The starting design is a 70-residue minibinder that lays its first helix across the target, a nucleotidyltransferase from Ignavibacteriota, with its second helix in support. All structures and outcomes here are computed predictions, untested by experiment.

Target sequence: MAEIPDNVKNIIEKLISKLEINQIRIDKAILFGSYAEGKYDEWSDIDLALVSKDFSGSRFYDNLKVLDAALDIDSGISPMTYLPDDFTPDNLFVRDILRKGIQIR

Starting design: SELERAVLRAAPQVRQAQKQLAFFEAELAAGNDGVGDDIRRMAEEVRVVRAYLAELERLLERERRRRGRR

Predicted complex (target, then binder):
């Protein structure tokens, strides 16, 4: 149902598969930002919220682990990692993602 | 090079942190006074990721000068 480029959907699915091979099970993956809002161009980041109980809880470390997995997939992936307990509407940024995002997983 | 790849990986982190900071700053400007802790936290994250990227860029420049042979 999402109106996102097949290329972007493939990029996200490859990333999820690679993370799961590396023992990071993805509970939710939500595309947000310019791609979710239909306001993207060739330079737009792929803004991706990733929720996993297997993340450490250190955003810096967890984001770098995701970017390591993305190494040869696409340089435009811009992750935001969350533990499930942190991915709730109490956080206004998360609430905006939940309202406007396109759920991929 | 590996340093070039590391810079490419770090740059999206800076942009994402800046976007999140800007989001909370806009919430404050719109009257949501409860976002002060979020702003402080995201400002610190921006500083940390910028410092990481700056260090990678410094190392990359040093590598390029060494390989360039003047």
């Amino acid at each position: 149902m999402a109106e996102i480029p097949d290329n972007v959907k493939n990029i996200i699915e490859k990333l999820i598969s690679k993370l799961e091979i590396n023992q990071i099970r993805i509970d939710k993956a939500i595309l947000f930002g310019s791609y979710a809002e239909g306001k993207y161009d060739e330079w737009s980041d792929i803004d991706l919220a990733l929720v996993s109980k297997d993340f450490s809880g250190s955003r810096f470390y967890d984001n770098l682990k995701v970017l390591d997995a993305a190494l040869d997939i696409d340089s435009g992936i811009s992750p935001m990692t969350y533990l499930p307990d942190d991915f709730t509407p109490d956080n206004l940024f998360v609430r905006d993602i939940l309202r406007k995002g396109i759920q991929i997983r | 090079s590996e340093l070039e790849r590391a810079v490419l990986r770090a740059a999206p982190q800076v942009r994402q942190a800046q976007k999140q900071l800007a989001f909370f700053e806009a919430e404050l400007a719109a009257g949501n006074d409860g976002v002060g802790d979020d702003i402080r936290r995201m400002a610190e994250e921006v500083r940390v990721v910028r410092a990481y990227l700056a260090e990678l860029e410094r190392l990359l420049e040093r590598e390029r000068r060494r390989r360039g042979r003047r």

Binder R5 and R9 pair with target D72 and D68, and binder R15 and K19 meet target D45 and D47. Farther along, binder F23 and F24 rest against target F93. Each mutant is built on the working design, the best so far, and compared with it.

## Mutant 1

Problem: Binder F23 lies against target L92, F93 and D96, and binder E27 grazes that leucine. Could F23L with E27Y boost predicted affinity?

Solution: No, binding likely falls sharply. No reliable bound arrangement emerges, and neither change can be blamed alone.

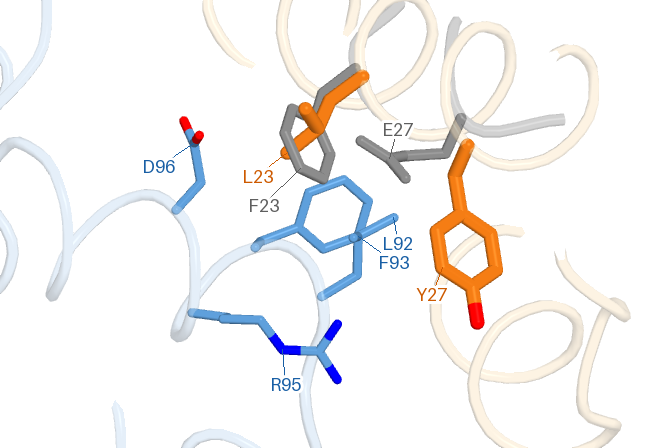
F23L and E27Y near target L92, F93 and D96, with old side chains gray, new ones orange and target residues blue. Dashes in these pictures mark polar contacts in a single prediction; the text follows the consensus of the predictions, so the two can differ.

## Mutant 2

Problem: Binder K19 pairs with target D45 and D47, Q20 touches target M80 and F93, F24 touches target F93, and E45 pairs with target R59. What happens with K19E, Q20G, F24Y and E45I?

Solution: Predicted binding gets much weaker, with no convincing placement. The target's aspartates may repel the new glutamate, and glycine may loosen the helix.

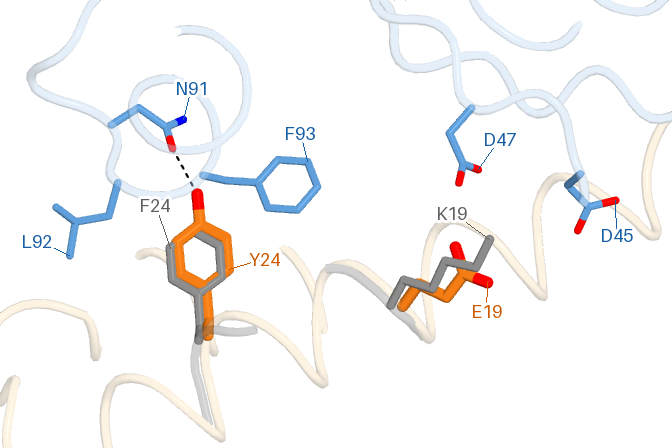
K19E and F24Y near target D45, D47 and F93.

## Mutant 3

Problem: Binder F24 leans on target F93. How does F24Y alone rate?

Solution: Neutral, most likely, so it is not kept. Tyrosine retains the packing and hydrogen-bonds to target N91, perhaps merely replacing a bond to water.

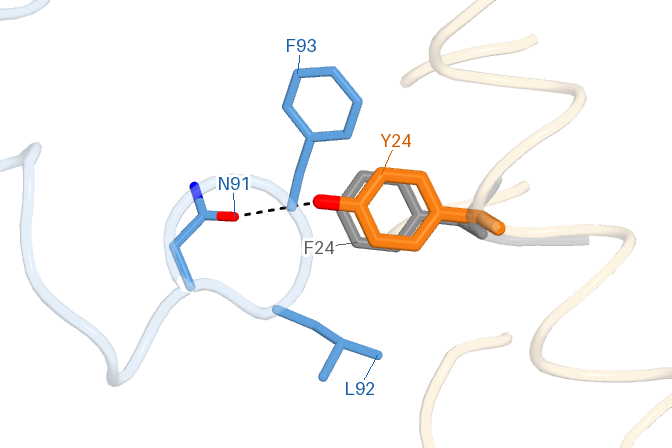
F24Y beside target N91, L92 and F93.

## Mutant 4

Problem: Binder Q16 hydrogen-bonds to target D47 and S78, K19 and E45 form salt bridges, and V49 touches target F60. Is binding lost with Q16E, K19L, E45Q and V49K?

Solution: Yes, predicted binding declines steeply, leaving no dependable docked structure. Adding an acid and removing a base near target D47 plausibly creates repulsion.

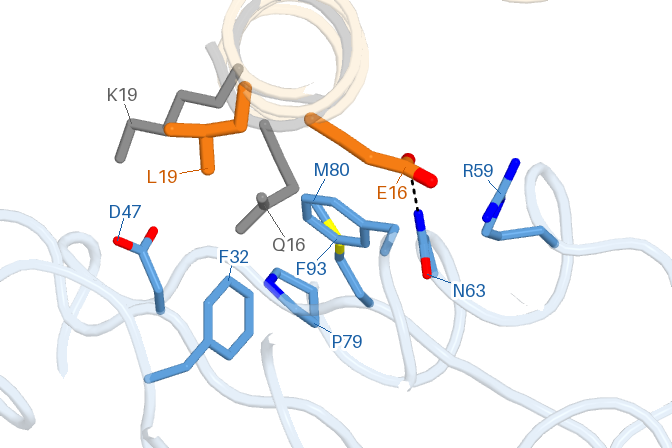
Q16E and K19L near target D47, P79 and M80.

## Mutant 5

Problem: Binder R5 and R9 pair with target D72 and D68, Q20 meets target M80 and F93, and Y52 covers target F60 and L64. How does a mutant with R5K, R9N, Q20L and Y52L stack up?

Solution: Far behind the working design in predicted binding, with its placement uncertain. Losing the charge at position 9 and the ring at 52 may both contribute.

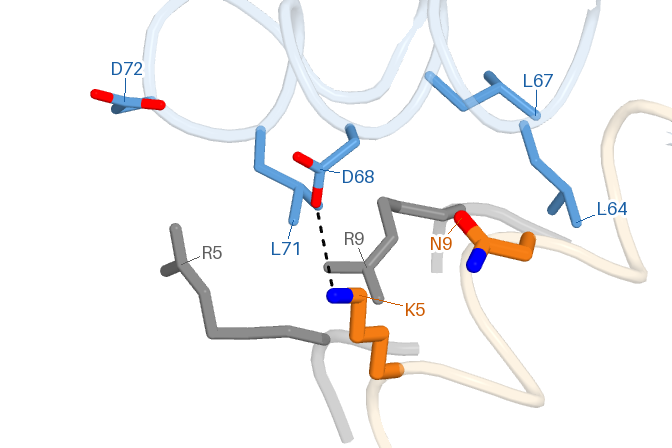
R9N and R5K near target D68, L71 and D72.

## Mutant 6

Problem: Binder R9 lies across target L67 and L71 and pairs with target D68. Could R9K boost predicted affinity?

Solution: Yes, it likely does, and it joins the working design. Lysine keeps the salt bridge, while binder R5 gains a hydrogen bond to the backbone of target D68. The slimmer side chain may let its neighbor settle.

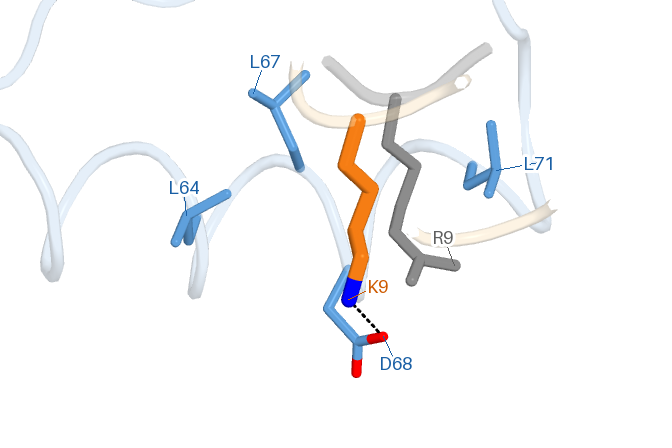
R9K beside target L67, D68 and L71.

## Mutant 7

Problem: Binder L8 touches target L71, Q13 and Y52 meet target F60, and F23 sits against target L92, F93 and D96. What happens with L8F, Q13M, F23R and Y52W?

Solution: Modelled binding gets much weaker, and the binder sits differently. Its R23 pairs with target D47 and its M13 reaches target L71, while F8 and W52 find no lasting partner. Losing the ring at 23 may permit the shift.

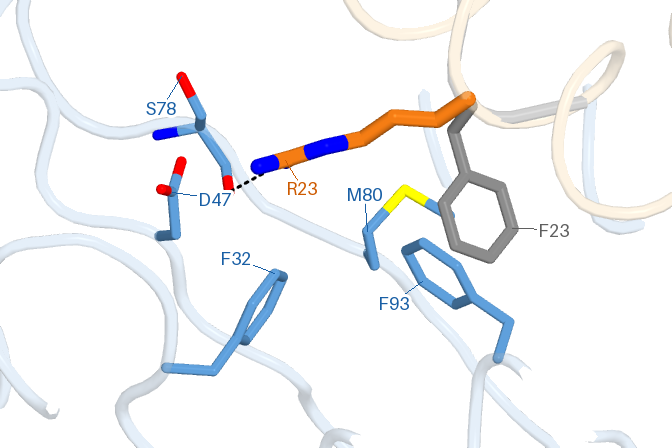
F23R near target F32, D47, M80 and F93, with the old binder overlaid on the new pose.

## Mutant 8

Problem: Binder R5 pairs with target D68 and D72, F23 and E27 touch target L92, and E45 grazes target R59. How do R5H, F23Y, E27K and E45Q rate?

Solution: Very harmful, most likely. Binder Y23 adds hydrogen bonds to target L92 and D96, but H5 keeps only its contact with target L71. The lost salt bridges may outweigh any gain.

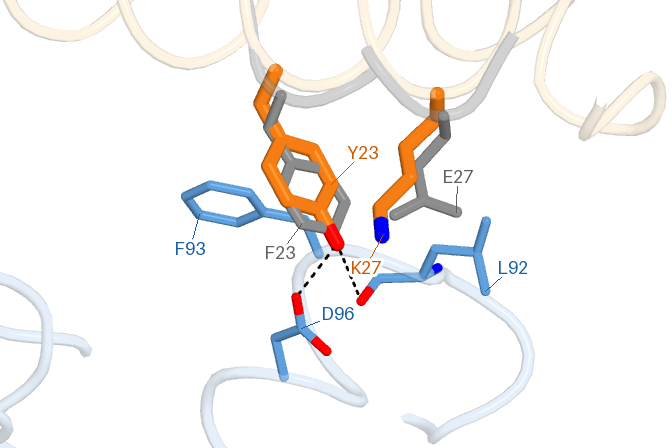
F23Y and E27K beside target L92, F93 and D96.

## Mutant 9

Problem: Binder K9 touches target L67 and pairs with target D68. Is binding lost with K9H?

Solution: Yes, predicted binding declines. Histidine still packs but forms no salt bridge, and binder R5 loses its bridge to target D72. This acidic patch seems to prefer a long, fully charged side chain.

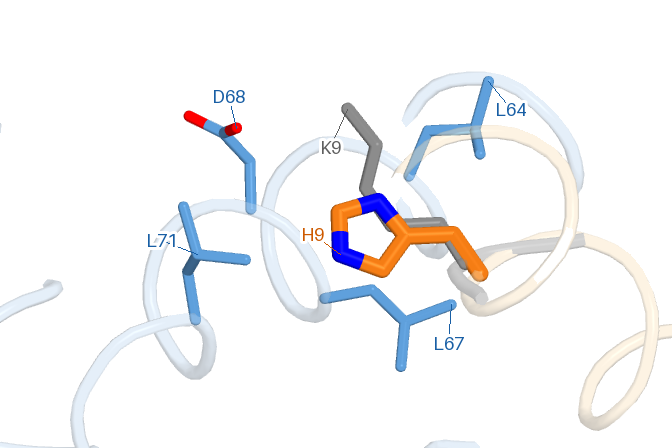
K9H beside target L64, L67 and D68.

## Mutant 10

Problem: Binder P12 touches target L67, and Q20 touches target M80 and F93. How does P12T with Q20E compare with the working design?

Solution: Ahead in predicted binding, so both are kept. Binder T12 also reaches target S78, and E20 forms a salt bridge with target R59, although binder R41 now sits near that same positive charge. Either the new pairing or removing proline from the helix could explain the gain.

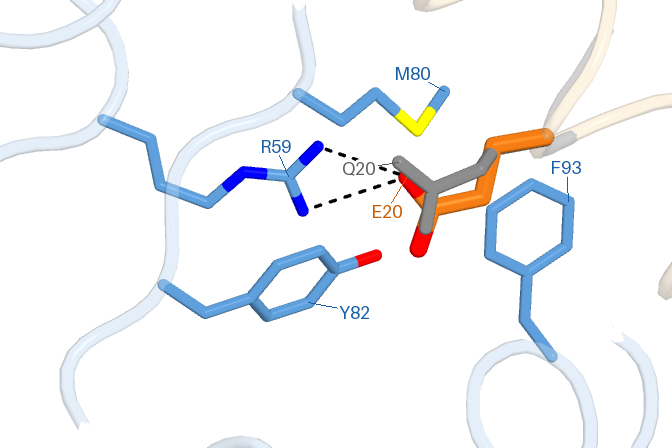
Q20E near target R59, M80 and F93.

## Mutant 11

Problem: Binder F23 spans target L92, F93 and D96. Could F23I boost predicted affinity?

Solution: No, it likely reduces binding greatly. Isoleucine loses touch with target L92, suggesting that a short, branched side chain cannot cover what the ring does.

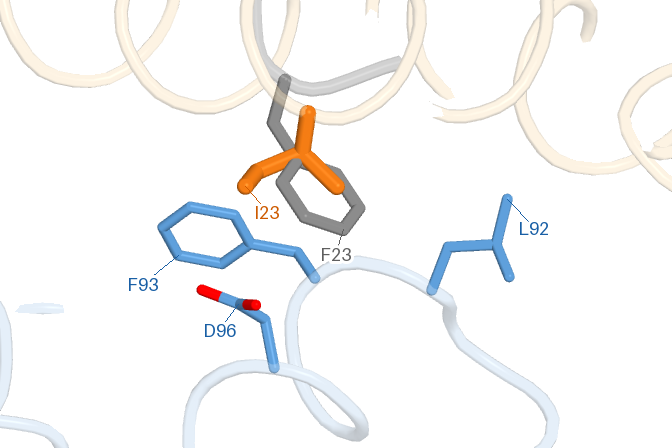
F23I beside target L92, F93 and D96.

## Mutant 12

Problem: Binder R5 pairs with target D68 and D72, Q16 touches target S78 and M80, E20 pairs with target R59, and F24 meets target F93. What happens with R5I, Q16A, E20Y and F24Y?

Solution: Predicted binding gets much weaker. The tyrosines hydrogen-bond to target R59, Y82 and N91, but apparently cannot make up for the salt bridges lost at binder positions 5 and 20.

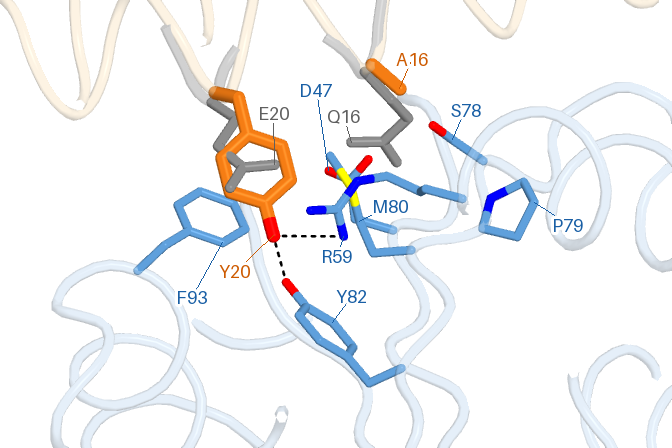
E20Y and Q16A near target R59, S78, M80 and Y82.

## Mutant 13

Problem: Binder Q13 meets target F60, N63 and L64, Q16 touches target S78 and M80, V49 touches target F60, and R69, in a loop, has no stable partner. How do Q13L, Q16N, V49T and R69E rate?

Solution: Beneficial, most likely, and all four carry forward. Binder L13 extends to target L67, N16 hydrogen-bonds to target S78 and the P79 backbone, and binder E45 pairs with target R59. Binder T49 and E69 make no lasting contact, so the nonpolar fit at 13 and polar fit at 16 are plausible causes, though neither is isolated.

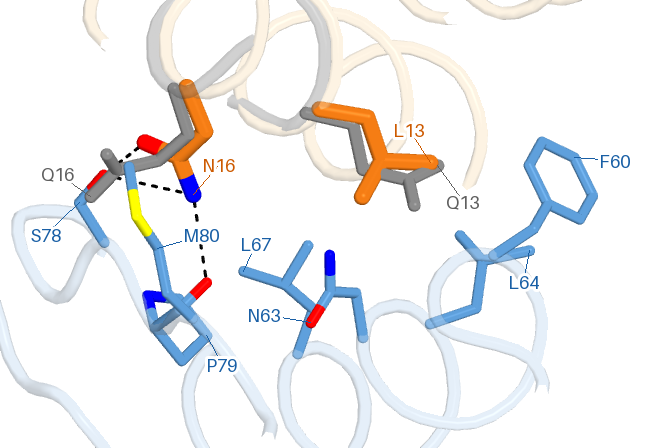
Q13L and Q16N near target F60, L64, L67, S78 and P79.

## Mutant 14

Problem: Binder F23 still rests on target L92, F93 and D96. Is binding lost with F23L alone?

Solution: Yes, it is expected to decline. Leucine touches the same three residues, so the contacts do not explain the loss. A flat ring may simply fit more closely.

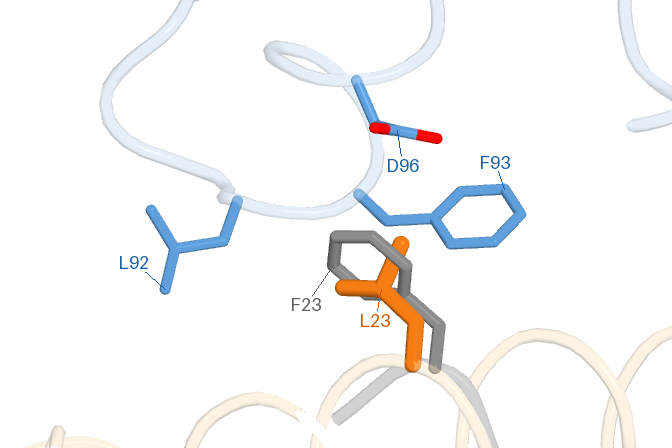
F23L beside target L92, F93 and D96.

## Mutant 15

Problem: With binder F23 on that same patch, how does F23I stack up against the updated working design?

Solution: Far behind in predicted binding. Isoleucine holds only target F93, and its branching near the backbone may also suit the helix less than leucine's shape does.

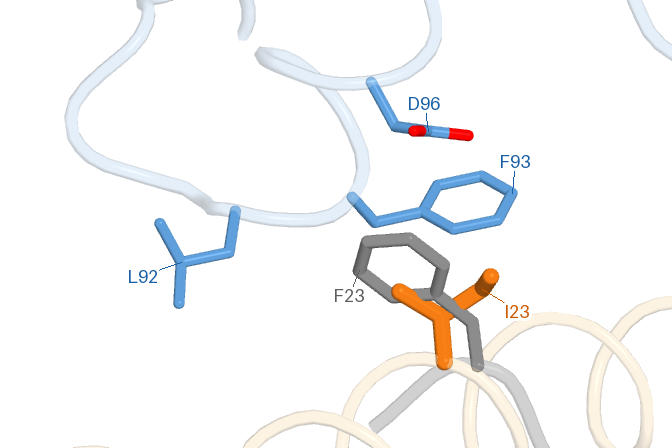
F23I near target L92, F93 and D96.

## Mutant 16

Problem: Binder E20 pairs with target R59 and, like binder F23, touches target F93. Could E20S with F23W boost predicted affinity?

Solution: No, binding likely drops. Tryptophan keeps the old ring's partners, but serine only brushes target M80 and F93. The missing salt bridge or the bulkier ring could be responsible.

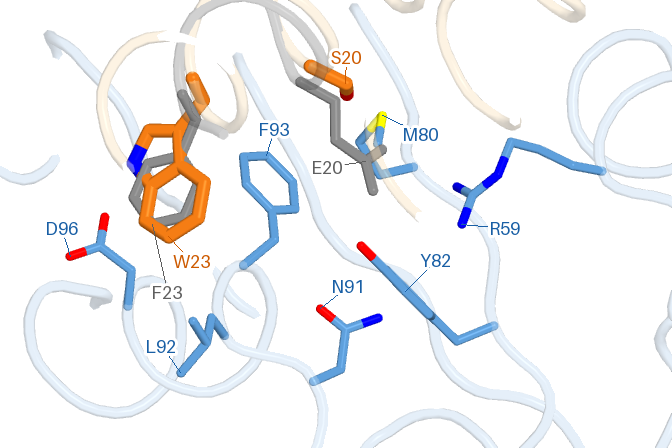
F23W and E20S near target R59, L92, F93 and D96.

## Mutant 17

Problem: Binder F24 still leans on target F93. What happens with F24Y in this background?

Solution: Predicted binding is roughly unchanged, and the working design stands. The hydrogen bond to target N91 appears again and seems to add little.

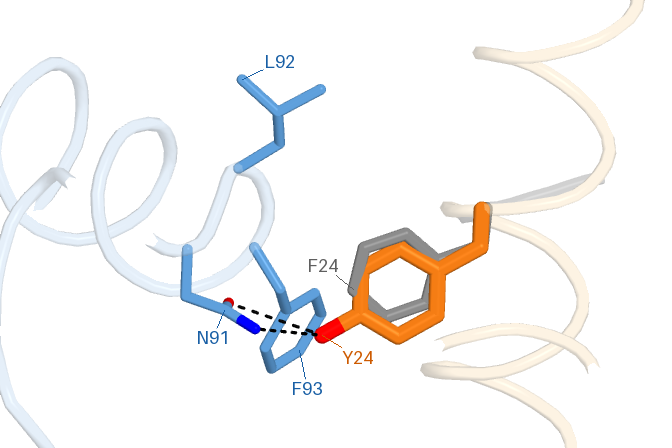
F24Y near target N91, L92 and F93.

## Mutant 18

Problem: Binder K19 pairs with target D45 and D47, F24 touches target F93, and binder N32 and M42 graze target L92 and R59, respectively. How do K19M, F24Y, N32D and M42T rate?

Solution: Neutral, most likely, and none is kept. Binder M19 trades its salt bridges for packing against target F32, which may compensate, while Y24 bonds to target N91.

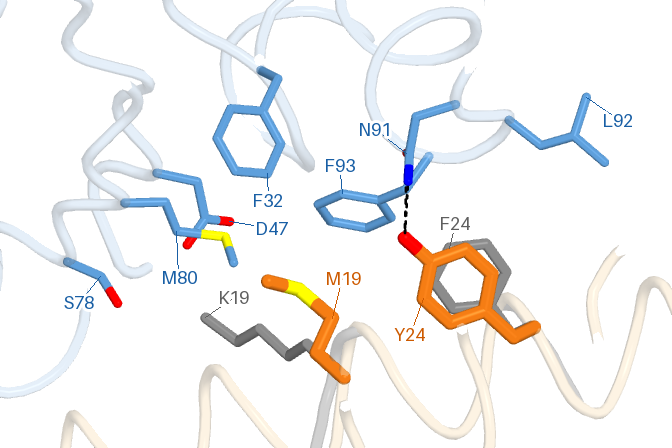
K19M and F24Y near target F32, D47, N91 and F93.

## Mutant 19

Problem: Binder T12 touches target L67 and S78, R15 pairs with target D45, F23 covers target L92, F93 and D96, and binder E45 pairs with target R59. Is binding lost with T12I, R15G, F23Y and E45Q?

Solution: Yes, predicted binding declines. Binder Y23 hydrogen-bonds to target D96 and the L92 backbone, but both salt bridges and position 12's contact with target S78 disappear. Those losses, plus glycine in a helix, may account for it.

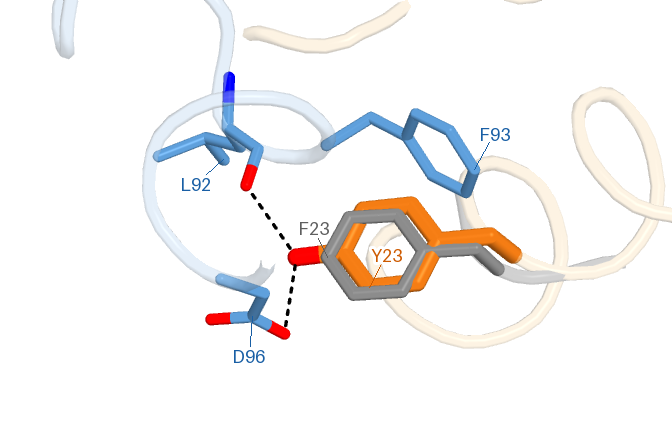
F23Y beside target L92, F93 and D96.

## What the target wants

The best design is mutant 13, which carries R9K, P12T, Q13L, Q16N, Q20E, V49T and R69E. It is predicted to bind far better than the start, with a confidently modelled interface.

Final design: SELERAVLKAATLVRNAQKELAFFEAELAAGNDGVGDDIRRMAEEVRVTRAYLAELERLLERERRRRGER

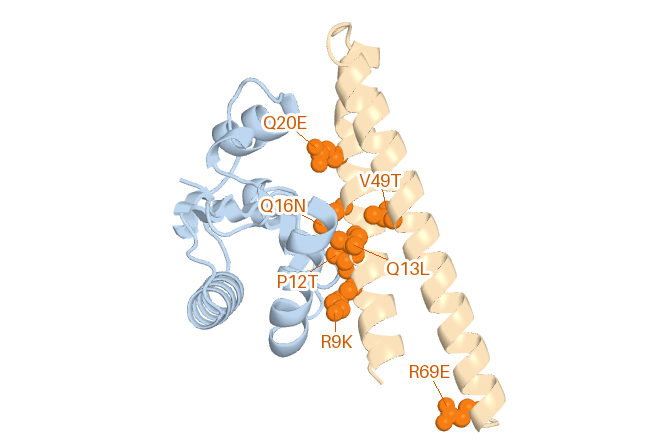
The final complex, with the target pale blue, the binder pale orange and side chains that differ from the start as orange spheres.

The predictions favor a first helix with positive residues at binder positions 5 and 9, facing target D68 and D72, and phenylalanine at 23, against target L92, F93 and D96. Single changes support lysine at 9 and phenylalanine at 23 most directly. Grouped changes suggest threonine at 12, leucine at 13 for the nonpolar patch around target F60, asparagine at 16 for target S78 and P79, and glutamate at 20 for target R59. The second helix supports these with binder E45 and Y52.

Binder position 24 accepts phenylalanine or tyrosine. Binder R15 and K19 complement the target's aspartates, though methionine at 19 is tolerated in one combination. The predictions argue against leucine or especially isoleucine at 23, histidine at 9 and, less directly, acids facing target D45 and D47. They also warn against counting on extra tyrosine hydrogen bonds, which never accompany a gain here.